The surface this nanobody covers on its target, an acylphosphatase from Verrucomicrobiota, is made largely of helices and neighboring loops. All structures and binding outcomes here are in silico predictions, not measurements.

Target: MKAVQVFYEGRVQGVGFRYSVRQIAKGFNVTGWVRNLADGRVELQVSGEAEEVSAFLEGIRQSDLGSLIKKESENALATPPDSRCATGGGFGRDQSARQQ

Starting nanobody: QVQLQESGGGVVGPGGSLRLACAFSGRTSNIWDIAWFRQTPGEERDFVAAIAWSDNKPSYGDFVEGRFTITRDNAKNTVNLQMNFLKPEDTADYYCAAFLKYSRIQFSLYWGQGTQVTVSS

Predicted structure:
């Protein structure tokens, strides 16, 4: 299991970034959420098997979103994110195990 | 490529209603979602609503507050946005977008040309 927080800087707000991240996440066994920050960054928190988390993050970079990202900063999380948060940015809520 | 064309924008008074349509054609086999976004001058594009291609399940941005309904009309090849109880804050260019999924890690987001909605006080 791997849990990480990622900050994205660049043209990442107002371009469908959060929406696209959530759609991409449906293709991986990962759980988390994504949100816009007031300072113009996007924050992603995600957990899952290490290979799935790595593949998901690479999927974001290889998508049309990749050209919008000027800086990506990754931090380890002590606590996995809770996808049940009512922010509207959650993914994996009904669970990676059932999407197979 | 997928082709998207918006229609239905216009001018309406506060509390009024408009129905936007997004006509989709061309290469549609990889559509995963079709969505609506909106943009005011000097602002970011905001997510309004989306409809999942697999099960037609809708989702909405928080500011919608139950006022908008997204539906898919397979007979007409459109995705429609019914907007009710319109407020001056809803004034924006409205864009249709198609999210296409080619593989687990290959995706694209395509945009329409936009349609203007003006809610005058």
């Amino acid at each position: 299991m791997k849990a990480v927080q990622v900050f994205y800087e660049g043209r990442v707000q107002g371009v469908g970034f959060r929406y696209s991240v959530r759609q991409i996440a449906k293709g991986f066994n990962v759980t988390g959420w994504v949100r816009n920050l007031a300072d113009g960054r996007v924050e992603l928190q995600v957990s899952g098997e290490a290979e799935e988390v790595s593949a998901f993050l690479e999927g974001i970079r290889q998508s049309d979103l990749g050209s919008l990202i000027k800086k990506e900063s990754e931090n380890a999380l002590a606590t996995p994110p809770d996808s049940r948060c009512a922010t509207g940015g959650g993914f994996g809520r009904d669970q990676s195990a059932r999407q197979q | 490529q997928v082709q998207l064309q918006e229609s239905g924008g216009g001018v309406v008074g506060p509390g009024g209603s408009l129905r936007l349509a997004c006509a989709f054609s061309g290469r549609t086999s990889n559509i995963w979602d079709i969505a609506w976004f909106r943009q005011t001058p000097g602002e970011e594009r905001d997510f309004v609503a989306a409809i999942a291609w697999s099960d037609n399940k809708p989702s909405y941005g928080d500011f919608v507050e139950g006022r908008f309904t997204i539906t898919r009309d397979n007979a007409k090849n459109t995705v429609n946005l019914q907007m009710n109880f319109l407020k001056p804050e809803d004034t924006a260019d409205y864009y249709c977008a198609a999210f296409l999924k080619y593989s687990r890690i290959q995706f694209s987001l395509y945009w329409g040309q936009g349609t203007q909605v003006t809610v005058s006080s």

Numbering runs sequentially along each chain, without an antibody scheme. Every change is to the binder, and the starting design is our first running best.

## W32Q + F107W + L109N

In the binder, W32 rests on target Q23, F107 on target I24 and S63, and L109 on target Y19. Is this variant likely to gain or lose affinity?

It is predicted to lose affinity. No reliable pose emerges, and any of the three changes could be responsible.

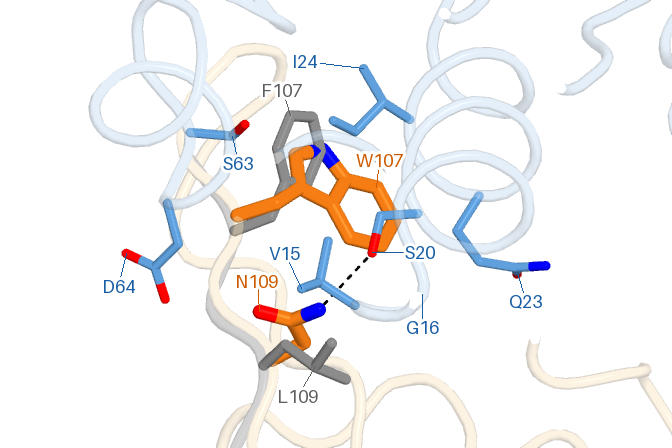
F107W + L109N near target S20, I24 and S63, with old side chains gray, new ones orange and target residues blue. Dashes in these pictures mark polar contacts in a single prediction; the discussion ignores those that don't recur across predictions.

## R104Y + I105V

Binder R104, in CDR3, hydrogen-bonds to the target's G27 backbone, lies against F28 and forms a salt bridge with E52. I105 touches target F28 and G59. True or false: these changes barely affect binding?

False; predicted binding deteriorates sharply, and the pose is uncertain. Tyrosine cannot replace arginine's positive charge, a plausible cause.

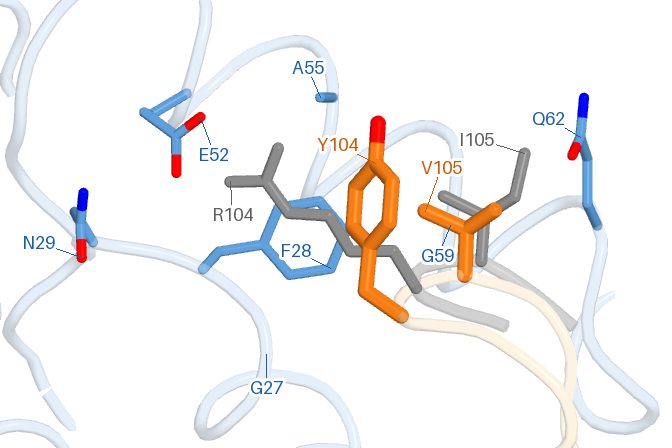
R104Y + I105V laid onto the earlier pose, near target F28, E52 and G59.

## D33T + F99Q

Binder D33 hydrogen-bonds to target Y19, while F99 covers target Y19, S20 and Q23. Does this pair compromise binding?

Yes, severely, in the prediction. Without a dependable pose, we can only suspect the lost aromatic packing or the altered hydrogen bonding.

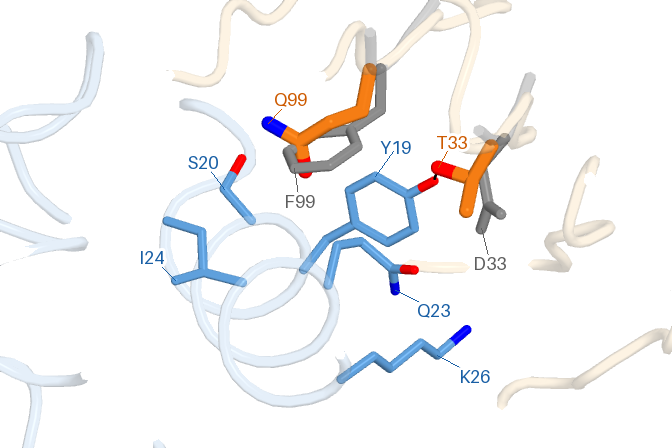
D33T + F99Q near target Y19, S20 and Q23.

## F99W + F107L

Both binder phenylalanines lie along the target helix spanning Y19 to I24. Which binds more tightly, this variant or the running best?

The running best is predicted to. The variant has no convincing pose, so neither the larger ring nor the smaller leucine can be singled out.

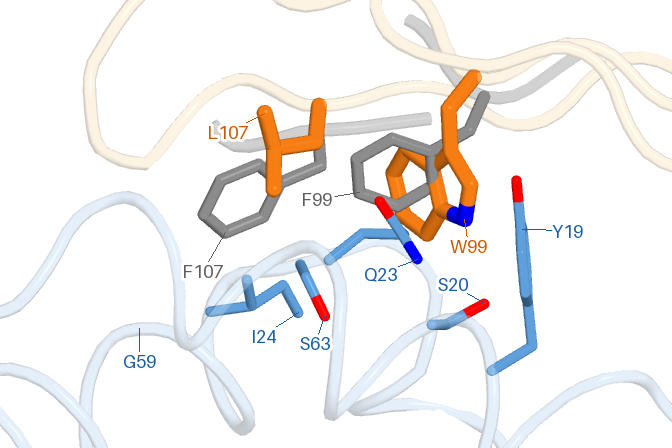
F99W + F107L near target Y19, I24 and S63.

## W32Q + K101R

Binder W32 leans on target Q23, and K101 only grazes target G27. Does binding rise?

Yes, predicted binding rises, and this becomes the running best. Q32 hydrogen-bonds to target Q23's side chain and backbone. R101 packs against target I24 and hydrogen-bonds to the backbone of Q23 and I24. Both new side chains can donate several hydrogen bonds, which probably suits exposed carbonyls near a helix end. Binder D33 trades its bond to target Y19 for contact with Q23.

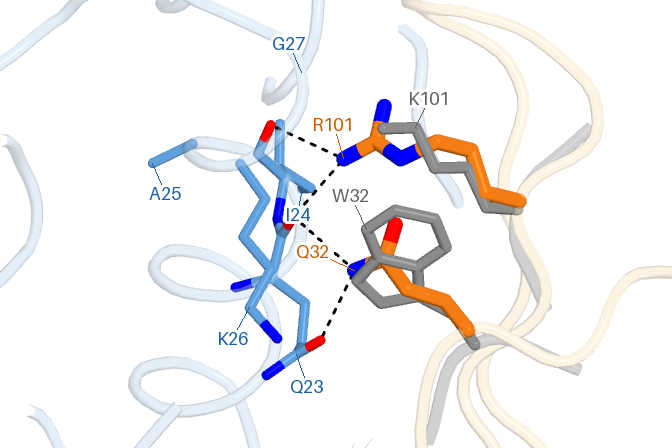
W32Q + K101R near target Q23, I24 and G27.

## Q32D + S108D

Binder Q32 holds target Q23 through hydrogen bonds, while S108 brushes target D64. In which direction do two aspartates push binding?

Downward, by prediction. D32 scarcely reaches the target, D108 puts negative charge beside target D64, and binder R101 loses its hold on target I24. Lost bonds and repulsion may both contribute.

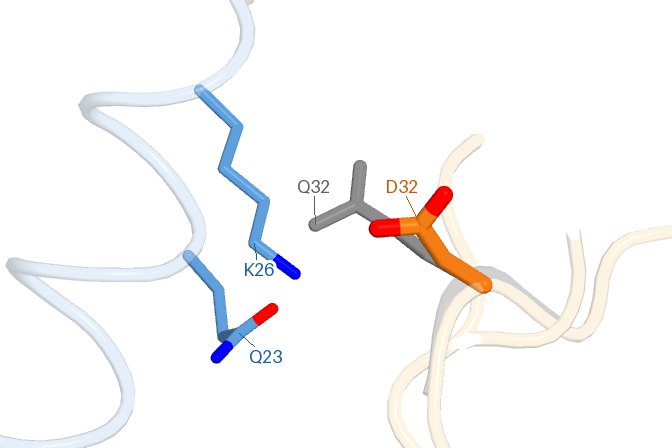
Q32D near target Q23 and K26.

## F99L + R104N

Binder F99 now covers target Y19, S20, Q23 and I24, and R104 pairs with target E52. Should we expect affinity to be gained or lost?

A large loss is predicted. L99 retains only target Q23, while the short, neutral N104 gives up the salt bridge and backbone bond. Two anchors appear to weaken together.

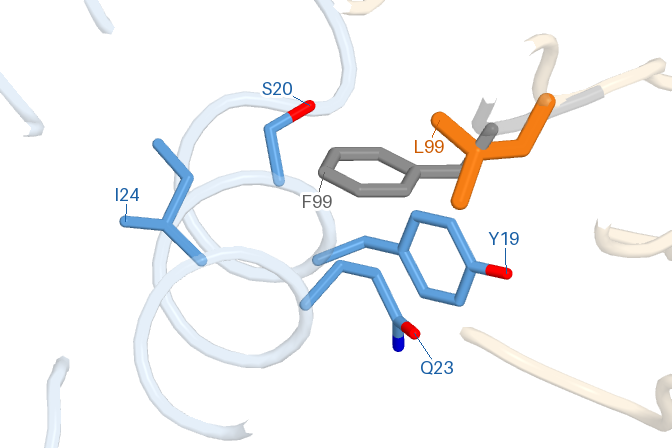
F99L near target Y19, S20, Q23 and I24.

## D33S + F99M

Binder D33 touches target Q23 and forms a salt bridge with K26, while F99 lies along the same helix. True or false: binding changes very little?

True, as modelled, and the running best stays. S33 hydrogen-bonds to target Y19, and M99 keeps Y19, S20 and Q23 covered. Flexible methionine seems able to stand in for the ring.

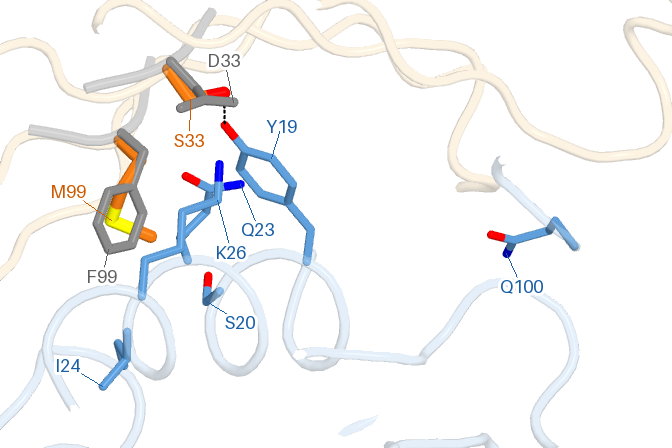
D33S + F99M near target Y19, Q23 and K26.

## I105R + F107P

Binder I105 sits against target G59, and F107 against target I24 and S63. Do these changes compromise binding?

Yes, predicted binding drops steeply, with no trustworthy pose. Arginine brings charge to a nonpolar contact, and proline removes the aromatic ring and may distort CDR3.

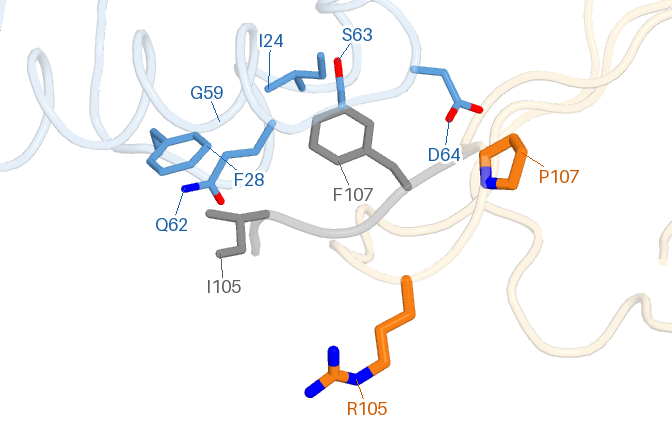
I105R + F107P laid onto the earlier pose, near target I24, G59 and S63.

## S59E + I105F + L109F

Binder S59 has no consistent contact, I105 meets target G59, and L109 meets target Y19. Which binds more tightly, this variant or the running best?

Neither; the predictions look equivalent, so nothing is carried forward. E59 forms a salt bridge with target R22, and F105 spreads over target F28, A55 and G59, but F109 only skims target S20. Gains and losses may cancel.

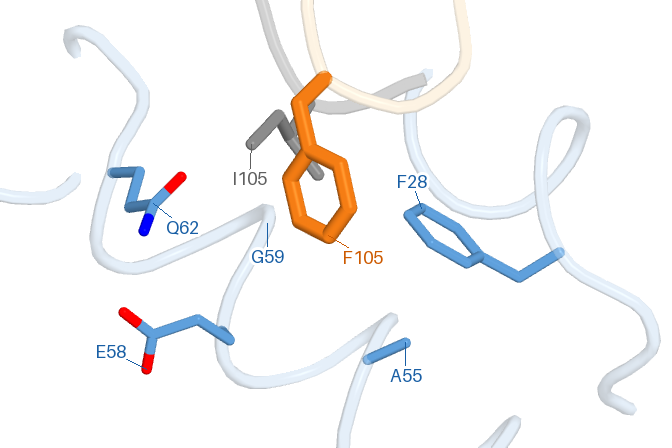
I105F near target F28, A55 and G59.

## R104H + I105L + L109D

Binder R104 engages target G27, F28 and E52, I105 touches target G59, and L109 touches target Y19. Does binding rise?

No, it is predicted to fall a long way, and the pose is unresolved. Histidine, shorter and mostly neutral, is probably a poor partner for target E52, though the other changes may matter too.

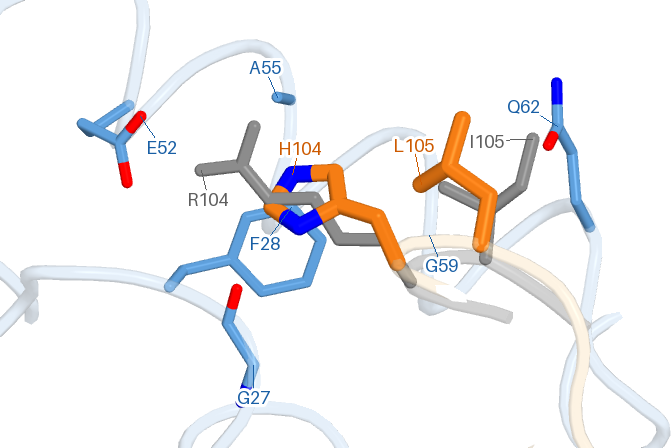
R104H + I105L near target F28, E52 and G59.

## D33E + S59G + I105V

Binder D33 meets target Q23 and K26, S59 has no steady partner, and I105 rests on target G59. Which way does binding move?

Predicted binding stays put, as does the running best. The longer E33 keeps the salt bridge and hydrogen-bonds to target Y19 and Q23, but binder Q32 loses its bonds, perhaps offsetting this. V105 preserves its contact, pointing to R104Y as the likelier problem in R104Y + I105V.

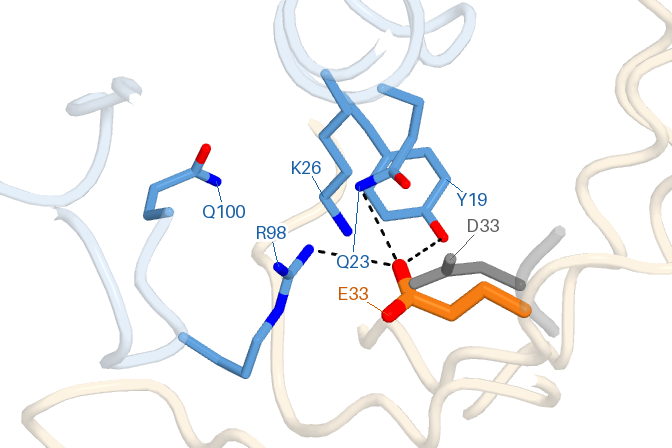
D33E near target Y19, Q23 and K26.

## Q32L + F99S

Binder Q32 hydrogen-bonds to target Q23, and F99 covers the helix beside it. Is affinity likely to be gained or lost?

Lost, according to the prediction. S99 finds hydrogen bonds to target Y19 and Q23, but leucine's side chain can make none, and binder D33 loses its salt bridge. The serine's bonds apparently cannot compensate.

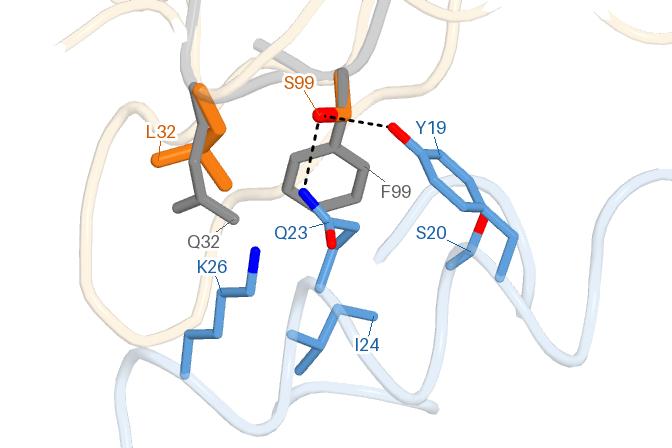
Q32L + F99S near target Y19 and Q23.

## K57R + F99L + F107L

Binder K57 has no lasting contact, while F99 and F107 together cover target Y19, S20, Q23, I24 and S63. True or false: binding is almost unchanged?

False; modelled binding deteriorates. R57 reaches target Q99, but L99 keeps only target Q23 and L107 only target I24. The reduced coverage is a likely cause.

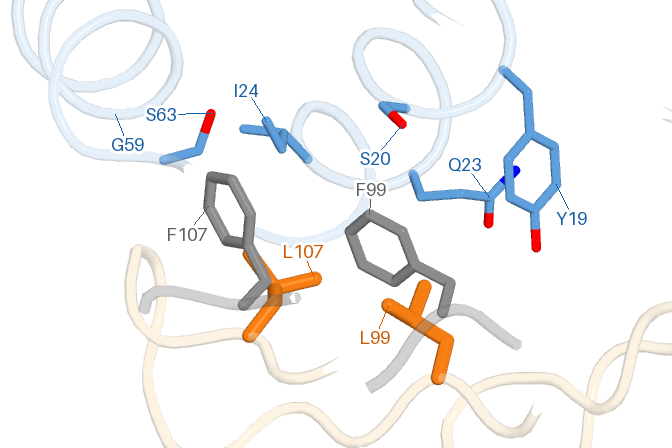
F99L + F107L near target Q23, I24 and S63.

## A52Y + R104W

Binder A52 just grazes target K26, and R104 bridges to target E52. Do two aromatic replacements compromise binding?

Yes, heavily, by prediction, and no credible pose is found. Tryptophan cannot supply the salt bridge, and tyrosine may crowd the interface.

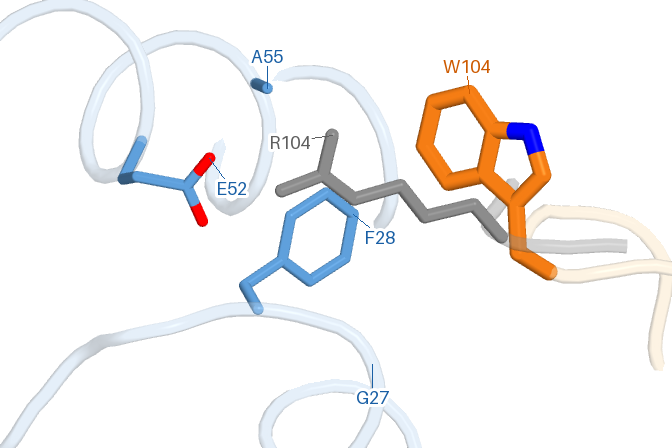
R104W near target G27, F28 and E52.

## Q32W + N56G + R101K

Binder Q32 and R101 hydrogen-bond to target Q23, R101 also holds target I24, and N56 has no stable contact. Which binds more tightly, this variant or the running best?

The running best is expected to. W32 hardly touches target Q23, and neither K101 nor G56 finds a steady partner. The missing hydrogen bonds probably explain the loss.

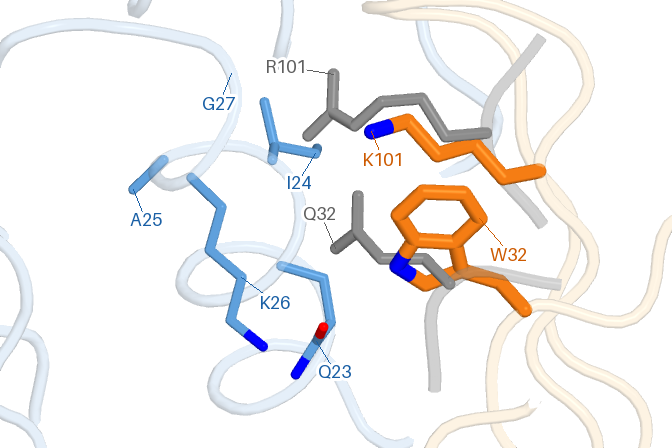
Q32W + R101K near target Q23 and I24.

## N30S + Q32W + R101K

Binder N30 makes no regular contact, while Q32 and R101 engage target Q23 and I24. Does binding rise with this combination?

No, predicted binding falls. S30 stays unengaged, and W32 and K101 only brush the target. The same loss with a different third change supports the value of the glutamine and arginine as a pair.

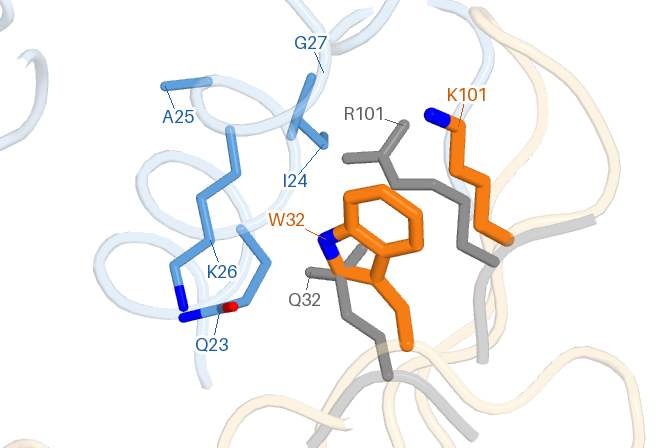
Q32W + R101K near target Q23, K26 and G27.

## A35Y + S59G

Binder A35, in CDR1, touches target Y19, and S59, in CDR2, has no steady contact. In which direction does this pair push binding?

Strongly upward in the prediction, giving a new running best. The pose shifts: Y35 packs against target Y19 and hydrogen-bonds to S20, while binder G59 barely meets target Y19. Binder E44 gains target R11, and D33 exchanges target K26 for Y19. Tyrosine's ring and hydroxyl seem well matched to this aromatic and polar spot, and glycine may make room, although neither is tested alone.

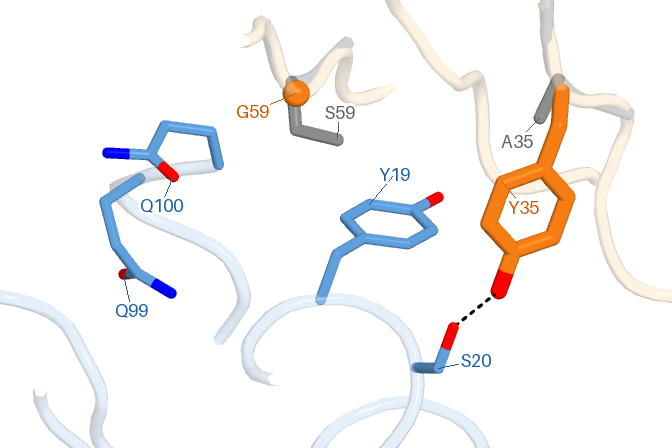
A35Y + S59G near target Y19 and S20, with the old binder laid onto the new pose.

## D33S + K57S + F99S

In the shifted pose, binder D33 hydrogen-bonds to target Y19 and touches Q23, K57 grazes target Y19, and F99 packs only against target I24. Are three serines likely to gain or lose affinity?

They are predicted to gain it, and all are carried forward. S33 and S99 hardly touch the target, but S57 makes a backbone hydrogen bond with target Y19, and binder S54 and D55 now engage target K26. Smaller side chains may let CDR2 settle closer, with F99 less needed once Y35 covers target Y19.

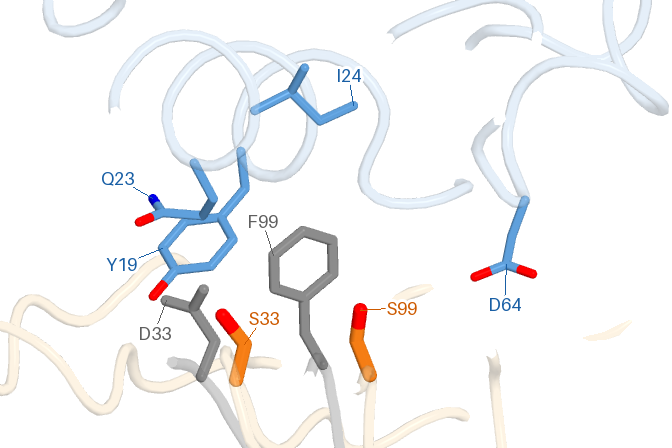
D33S + F99S near target Y19, Q23, I24 and D64.

## What the target wants

The best design overall carries W32Q + D33S + A35Y + K57S + S59G + F99S + K101R. It is predicted to bind far better than the start, with a confidently modelled interface.

Final nanobody: QVQLQESGGGVVGPGGSLRLACAFSGRTSNIQSIYWFRQTPGEERDFVAAIAWSDNSPGYGDFVEGRFTITRDNAKNTVNLQMNFLKPEDTADYYCAASLRYSRIQFSLYWGQGTQVTVSS

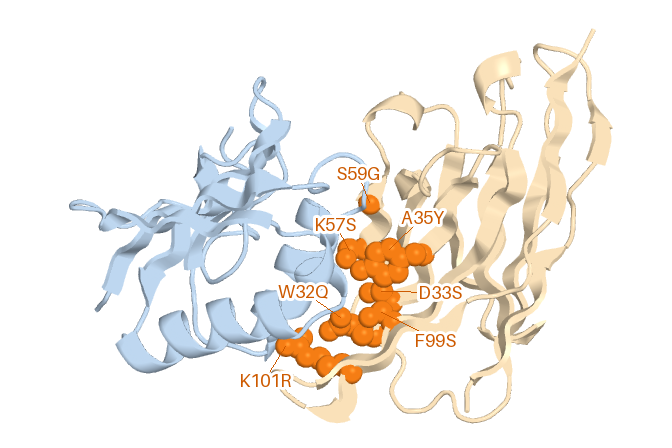
The final complex, with the target pale blue, the binder pale orange and changed side chains as orange spheres.

The predictions favor tyrosine at binder position 35, against target Y19 and S20, with small residues at 33, 57, 59 and 99 in that pose. They favor glutamine at 32 beside target Q23 and arginine at 101 for the backbone of target Q23 and I24. Binder R104 supplies positive charge for target E52, a nonpolar residue at 105 covers target F28 and G59, and F107 covers target I24 and S63. Around the edges, binder D55 and D62 pair with target K26 and R18, and framework residues 44, 45 and 47 meet the target loop from R11 to G16.

The predictions discourage replacing binder R104 or F107: every such variant fares worse, though always with other changes present. Negative charge beside target D64 also looks unfavorable. Binder position 99 seems to depend on its surroundings, favoring phenylalanine or methionine in the earlier pose but accepting serine once Y35 is in place.